The target is a T9SS type A sorting domain-containing protein from a Flavobacterium species, and the sequence used may be just one domain of it.

Target sequence: LSTNSFMTEALTVSPNPAQTHFTLSGGQAMHYTLYTLTGGWVSEGELTADSRTVSVVGLAPGVYLLALETEGLQQTVKVVVAP

The starting binder is a helical minibinder of 94 residues: SQMQILQFLYVRVDALEYLINMVDNLDPKDPRRDSIMREVKKSMREIKIEIDRIDKIIKNNPGISDDVKDAFKELQKKFDKTDNLVKDYDAKNQ

In silico complex, binder last:
Amino acid sequence: LSTNSFMTEALTVSPNPAQTHFTLSGGQAMHYTLYTLTGGWVSEGELTADSRTVSVVGLAPGVYLLALETEGLQQTVKVVVAP
Amino acid sequence: SQMQILQFLYVRVDALEYLINMVDNLDPKDPRRDSIMREVKKSMREIKIEIDRIDKIIKNNPGISDDVKDAFKELQKKFDKTDNLVKDYDAKNQ
């Protein structure tokens, strides 16, 4: 049994790798911020129960960091953007 | 917060581990291998600086919670694993 205090198993993104978009699991409204691997800001927005898809069109292929936050919950998820 | 910073760094190191494994699976002649690994190494050096800074903060603040100390140990383990993967890659691909 693996325990990792950094990860929550409740929030994932799919598809990952993503070609045009990814969708966040769950239904809780959240603010997202997308960063490059080095921490550079890429984009941000709001996710709701009915709108949980983030476009990656126009982003260079590579690895990105998705920071998710809402009251009482903060999580970072790795997102791979494919060619 | 301290926990937020540690989580962000942990996910960054995890992303670097992913890149190393991906590069290892590329065609041995793929020219992207060298450029990606150069960026991985640069990022690892930057993260090491942050880890050393946090280590000093924790050592200078004995009242820091056990949860933060444990999370920092997990970050260090993840970093060391990933650093070893870089070294293994270099040894294999000389």

The site spans target strands bearing Tyr35, Val63, Leu65, Gln74 through Lys78 and Val80, along with loops bearing Asn4, Ser5, Phe6, Leu37 and Thr38. All structures here are computed, and so is every verdict on whether binding rises, falls or holds. Each trial mutates the baseline, meaning the best design so far.

In the computational model, does L19I tighten or loosen the complex? It loosens it. Leu19, on the binder's first helix, packs against target Leu37 and Val63, whereas the isoleucine variant has no reliable placement on the target. Isoleucine is just as hydrophobic but branches closer to the backbone, so shape probably matters here. Leu19 stays.

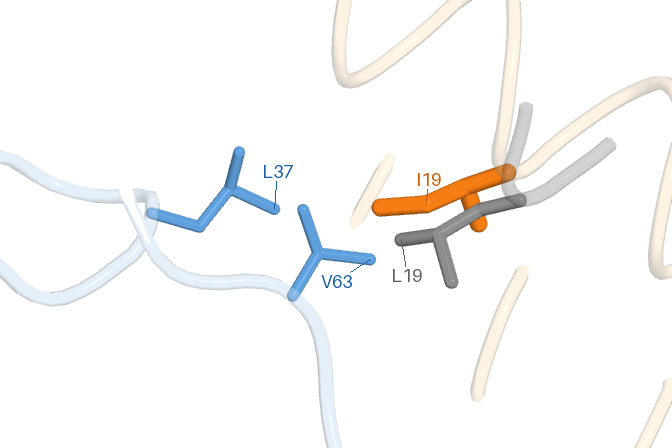
L19I beside target Leu37 and Val63, with the old side chain gray, the new one orange and target residues blue. Here and below, any dashes link polar atoms that lie close in one sampled model; the description keeps to bonds found in a majority of the models.

Is A15G expected to enhance or reduce affinity? It is expected to enhance it. Ala15, in the first helix, rests against target Lys78, while glycine only grazes Leu37, Val63 and Lys78. The contacts do not explain the gain, though removing a methyl group might let the helix settle more comfortably. A15G enters the baseline.

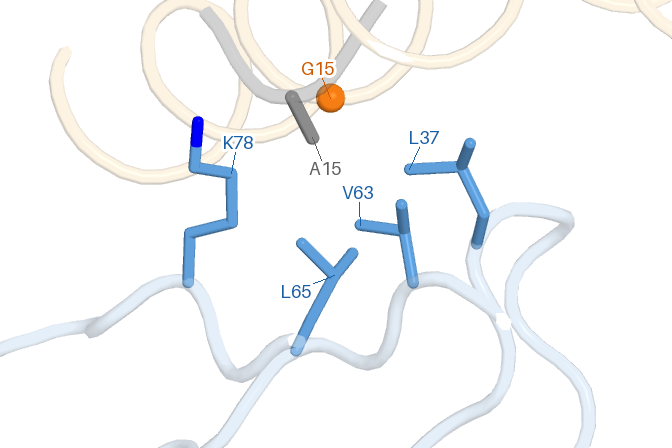
A15G with target Leu37, Val63, Leu65 and Lys78.

Does S43A affect how the binder binds? In the model, it doesn't appear to. Ser43, on the second helix, only brushes target Thr38, and alanine makes no lasting contact. The hydroxyl seems to contribute little in this design, and the baseline is unchanged.

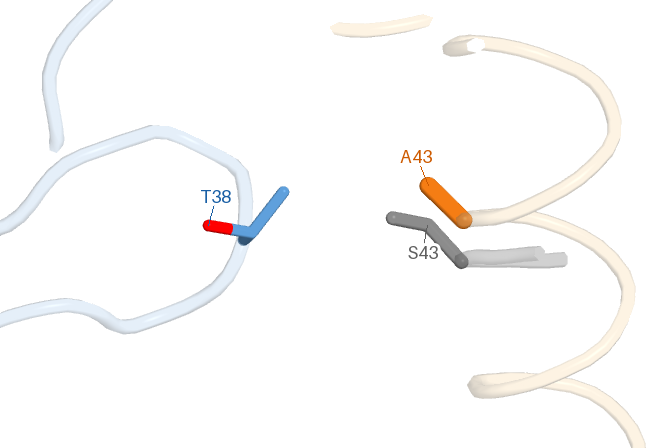
S43A near target Thr38.

Does the variant with Q7E, Y10D and R12I show higher predicted affinity than the baseline? No, it is greatly diminished. In the first helix, Gln7 hydrogen-bonds to the backbone of target Thr76 and leans on Gln75, while Tyr10 packs against target Phe6. Binder Arg12 hydrogen-bonds to the backbone of target Leu37 and Thr38 and lies against Thr38 and Leu65.

The variant cannot be placed with confidence. It adds negative charge, removes a ring and gives up arginine's hydrogen bond donors, and any of these could be responsible. None of the mutations is kept.

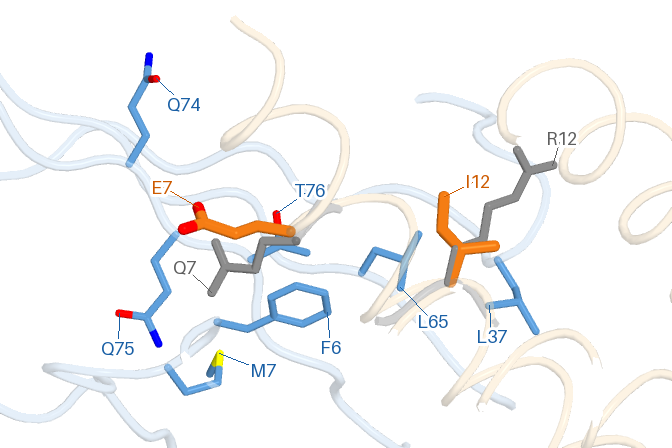
R12I and Q7E overlaid on the baseline pose, near target Phe6, Leu37, Leu65, Gln75 and Thr76.

Do L6F, F8M and Y10D together tighten or loosen the modelled complex? They loosen it severely. The binder's Leu6 and Tyr10 both pack against the target's Phe6, and binder Phe8 lies on target Leu65 and Thr76. With these first-helix residues replaced, no convincing pose emerges. Y10D recurs from the previous trial, and a carboxylate is a poor partner for a phenyl ring, but it is never tested alone. The baseline stands.

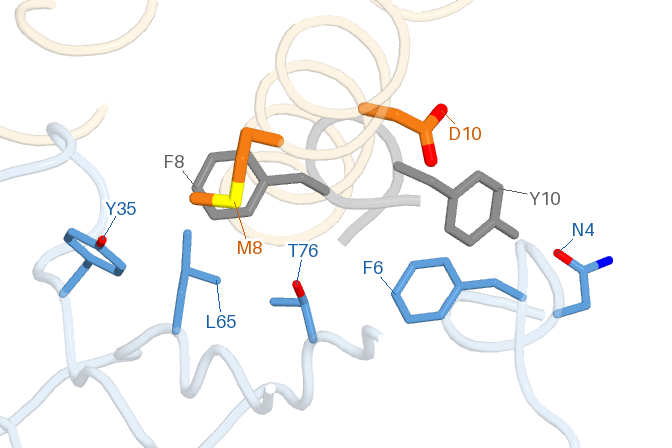
F8M and Y10D with target Asn4, Phe6, Tyr35, Leu65 and Thr76.

Is the pairing of R12Q and Y18I expected to enhance or reduce affinity? It is expected to reduce it sharply. Binder Arg12 reaches the target backbone at Leu37 and Thr38, and Tyr18, farther along the first helix, covers target Val63 and Val80. The variant's position is uncertain. Isoleucine may be too short to stand in for the ring, although this trial cannot separate the two mutations. Both are dropped.

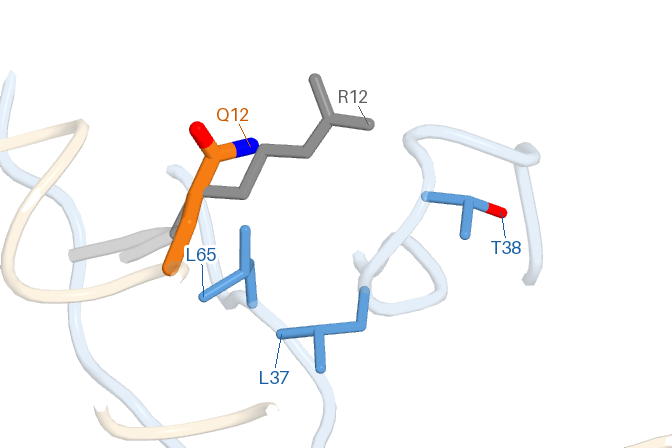
R12Q beside target Leu37, Thr38 and Leu65.

Does L16V affect binding? It seems to: predicted binding improves greatly. At this first-helix position, leucine and valine both pack against target Leu37, but with valine, binder Glu39 packs there too. A plausible reading is that the shorter side chain lets Leu37 nestle closer to the second helix while keeping a hydrophobic partner. L16V is carried forward.

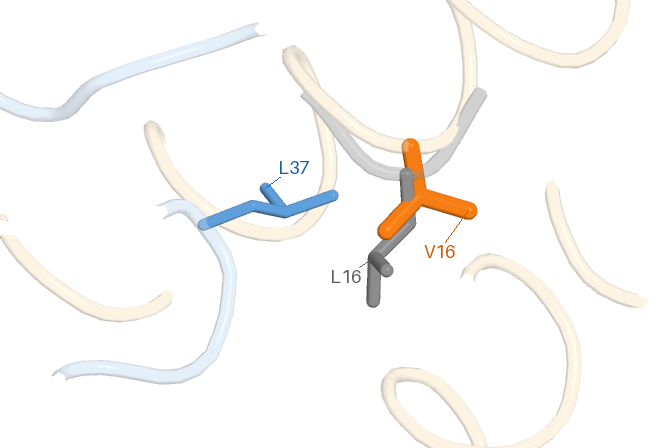
L16V against target Leu37.

Does the variant with G15M and Y18K show higher predicted affinity than the baseline? No, it is far lower. Binder Gly15 sits just within reach of target Leu37, Val63 and Lys78, and Tyr18 lies over Val63 and Val80. The variant finds no dependable pose. Methionine may crowd the space over glycine, while lysine brings a charge to a hydrophobic patch. Neither is adopted.

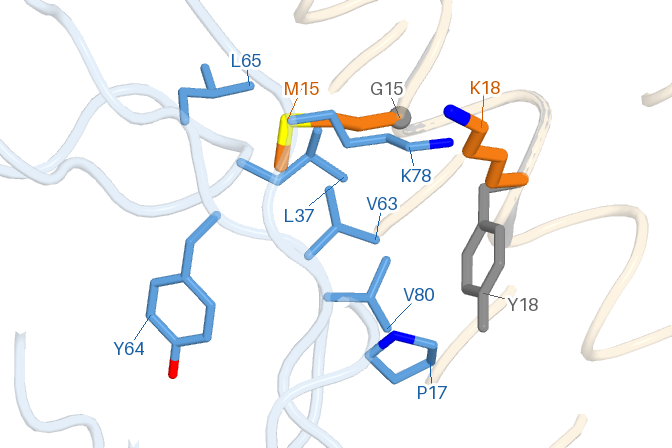
Y18K and G15M overlaid on the baseline pose, near target Leu37, Val63, Lys78 and Val80.

In the model, do R12S, E46I and D70K tighten or loosen the complex? They tighten it. Ser12 gives up arginine's hydrogen bonds to the target backbone and only skims Leu37 and Leu65. On the second helix, Ile46 packs against target Thr38, which glutamate hardly reached. On the third, Lys70 brushes target Ser5, where aspartate had no steady contact.

Binder Lys42 also gains packing on target Thr38, and binder Ser43 on Leu37, while Glu39 loses its packing there. Closer contact from the second helix may outweigh the lost hydrogen bonds, but the credit cannot be divided. All three mutations join the baseline.

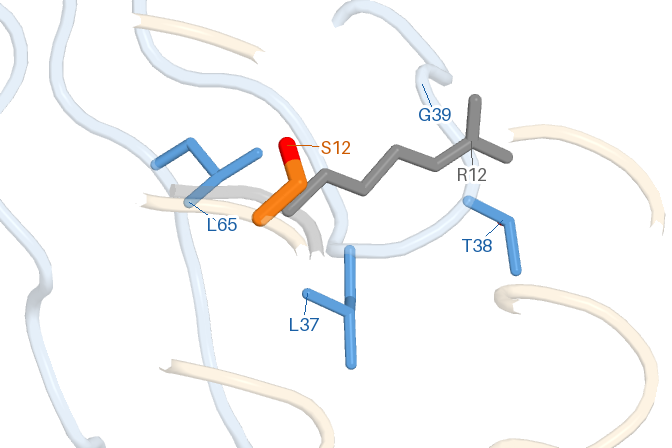
R12S with target Leu37, Thr38, Gly39 and Leu65.

Are Y10F, S43Q and A71T together expected to enhance or reduce affinity? They are expected to reduce it greatly. Binder Tyr10 packs against target Leu1 and Phe6 and hydrogen-bonds to Asn4. Binder Ser43 sits against target Leu37, and Ala71, on the third helix, against target Phe6. No trustworthy pose remains. Losing the tyrosine hydroxyl or enlarging either small residue could account for this, and the set is discarded.

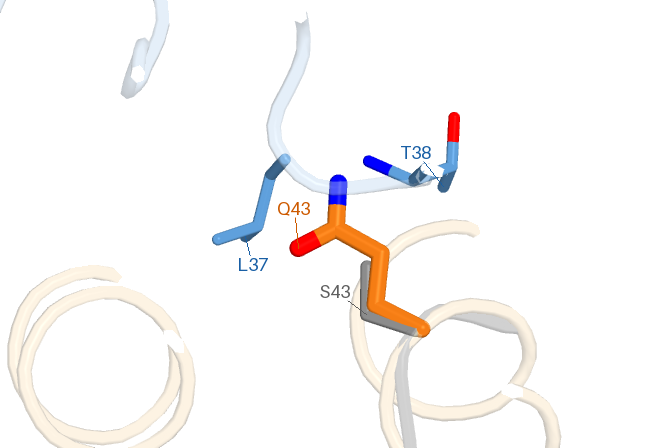
S43Q overlaid on the baseline pose, beside target Leu37 and Thr38.

Do Y18R, E39W and S43Q affect binding? They seem to: predicted binding becomes much weaker. In the baseline, binder Tyr18 covers target Val63 and Val80, Glu39 grazes target Leu37 and Thr38, and Ser43 packs against Leu37. The model cannot settle on a position for the variant. Charge over the valines and extra bulk near Leu37 are both plausible causes. The baseline is retained.

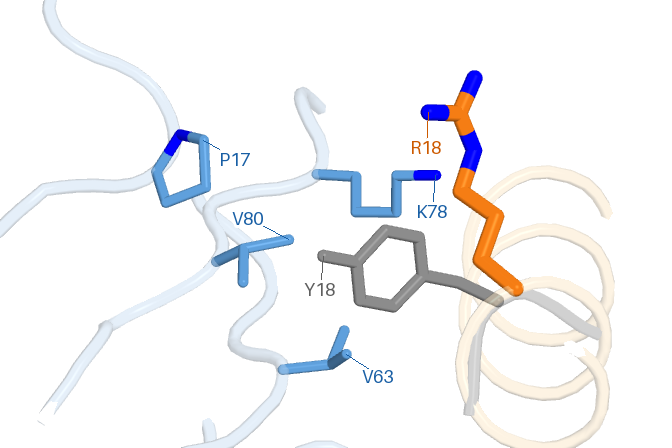
Y18R overlaid on the baseline pose, near target Pro17, Val63, Lys78 and Val80.

Does the variant with V11L, S43W and E74K show higher predicted affinity than the baseline? No, it falls far short. Val11, in the first helix, fits against target Thr76 and Lys78, and binder Ser43 against Leu37. Glu74, in the third helix, packs on target Asn4 and Ser5 and hydrogen-bonds to Ser5, including its backbone. The variant has no secure placement. It enlarges two packed residues and reverses a charge, so the cause is unresolved and nothing is kept.

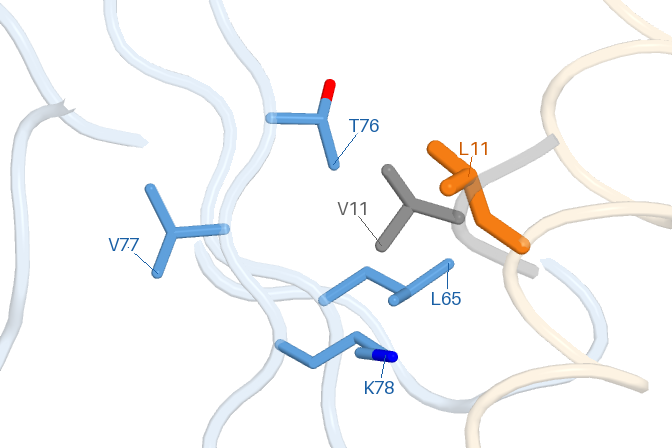
V11L with target Leu65, Thr76, Val77 and Lys78.

Do Q4A and S43A tighten or loosen the computed complex? They tighten it. Early in the first helix, Ala4 loses glutamine's hydrogen bond to target Gln74 but still packs against it, and binder Ser1 gains a backbone hydrogen bond to that residue. Binder Ala43 packs against target Leu37, as serine did.

S43A alone made no apparent difference earlier, but the position has since come into contact with Leu37, where a nonpolar methyl group may suit better. Either mutation could supply the gain, and both enter the baseline.

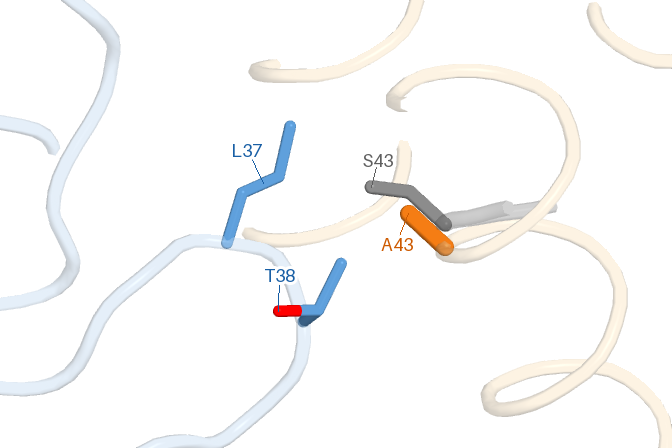
S43A beside target Leu37 and Thr38.

Is Y18K on its own expected to enhance or reduce affinity? It is expected to reduce it drastically. Without the ring of binder Tyr18 over target Val63 and Val80, the model finds no reliable pose. This mutation alone could thus account for the earlier result with G15M. Since the isoleucine and arginine variants also fared badly, albeit with other mutations present, the patch probably favors a broad, uncharged ring. Tyr18 stays.

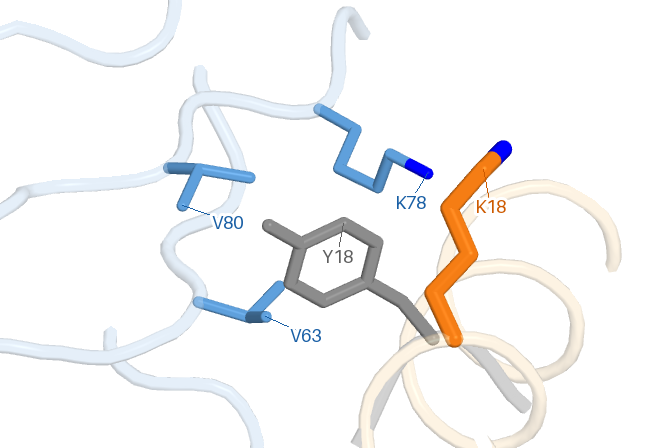
Y18K overlaid on the baseline pose, near target Val63, Lys78 and Val80.

Does A43L affect binding? It seems to: modelled binding weakens greatly. Binder Ala43 packs against target Leu37, but the leucine variant cannot be confidently positioned. Leucine is hydrophobic too, so size is the likely problem. That fits the tolerance of serine and alanine here and the poor showing of combinations containing glutamine or tryptophan. Ala43 remains.

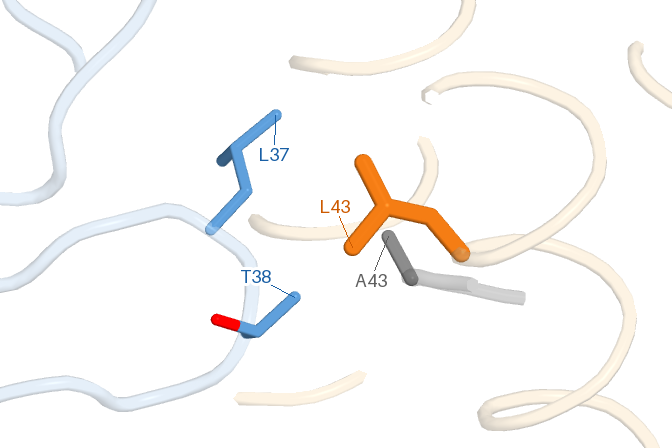
A43L beside target Leu37 and Thr38.

Does the V11Y variant show higher predicted affinity than the baseline? No, it is diminished. Binder Val11 packs against target Thr76 and Lys78. Tyrosine keeps Thr76 but trades Lys78 for target Phe6, packing against it and hydrogen-bonding to its backbone. Binder Gln7 also bonds to that backbone while losing its packing on Thr76, and binder Ser1 gains a hydrogen bond to target Gln74.

The new bonds apparently do not make up for the disturbed fit along the strand. Val11 is kept.

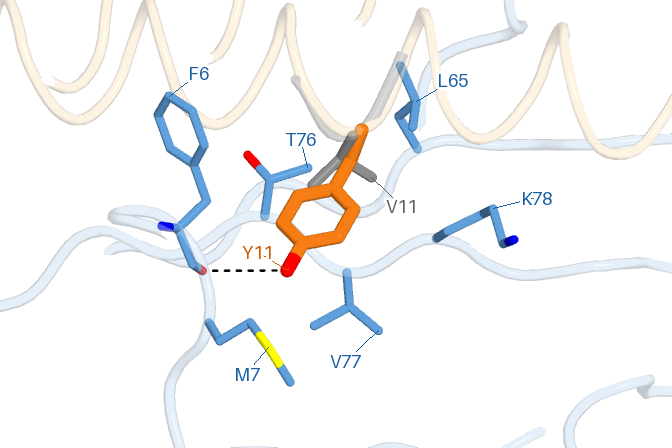
V11Y with target Phe6, Leu65, Thr76 and Lys78.

In the model, do S12Q, V13A and G15A tighten or loosen the complex? Neither; it is essentially unchanged. Binder Gln12 hydrogen-bonds to the backbone of target Leu37 and packs on Leu65, both of which serine only skimmed. Binder Ala15 packs on target Val63 and Lys78, which glycine merely grazed, and binder Ser1 gains a hydrogen bond to target Gln74. Position 13 has no steady target contact either way.

The added contacts bring no net predicted gain, perhaps because the mutations offset each other. The baseline holds.

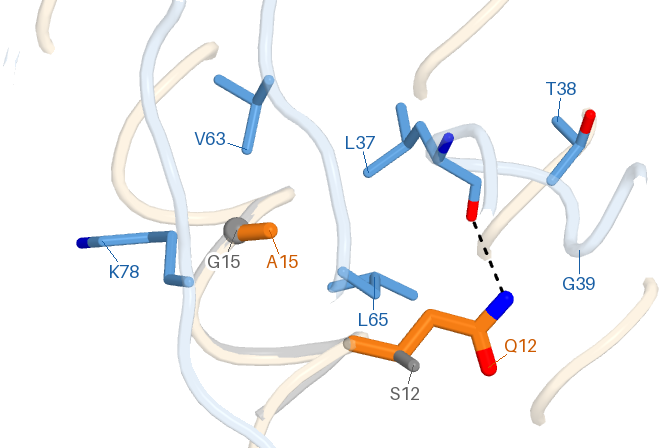
G15A and S12Q with target Leu37, Thr38, Val63, Leu65 and Lys78.

Is K42R expected to enhance or reduce affinity? It is expected to do neither. On the second helix, lysine and arginine both pack against target Thr38. Each offers a long, positively charged side chain, which probably makes them interchangeable here. Lys42 stays.

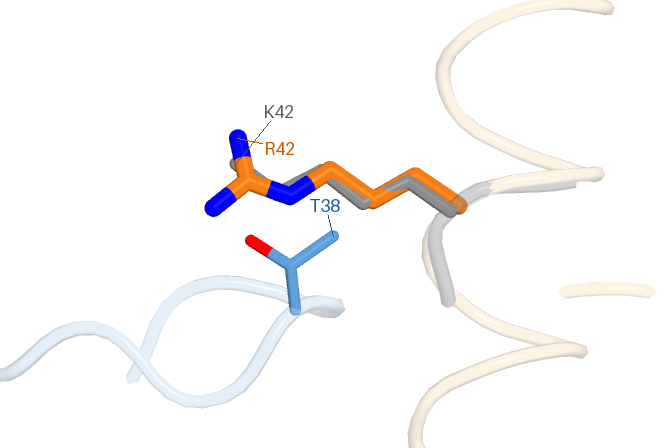
K42R against target Thr38.

The best design overall carries Q4A, R12S, A15G, L16V, S43A, E46I and D70K. Its interface is modelled with confidence, and it is predicted to bind far better than the starting design.

Final sequence: SQMAILQFLYVSVDGVEYLINMVDNLDPKDPRRDSIMREVKKAMRIIKIEIDRIDKIIKNNPGISDDVKKAFKELQKKFDKTDNLVKDYDAKNQ

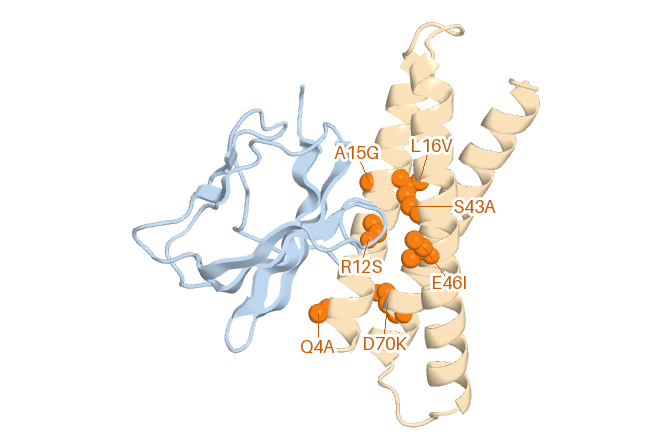
The whole final complex, with the target pale blue, the binder pale orange and side chains that differ from the start as orange spheres.

For this target, the predictions favor a closely fitted first helix. It needs the ring of Tyr18 over target Val63 and Val80, leucine at 19 against Leu37 and Val63, and a compact Val11 against Thr76 and Lys78. Binder Phe8 covers target Tyr35, Leu65 and Thr76, while binder Leu6, Tyr10, Ala71 and Leu75 gather around target Phe6. The modelled polar links run from binder Ser1 to target Gln74, Gln7 to Thr76, Tyr10 to Asn4, Glu74 to Ser5, and Asp14, through a salt bridge, to Lys78, though none is tested in isolation.

Around target Leu37 and Thr38, the predictions favor leaving room: glycine at binder position 15, valine at 16 and a small residue at 43, with lysine or arginine at 42. Ile46, Ser12 and Ala4 also belong to the favored design, with support only from combined mutations. The changes to avoid, as far as the model shows, are positive charge at 18, isoleucine at 19, bulk at 43, tyrosine at 11 and, less certainly, aspartate at 10.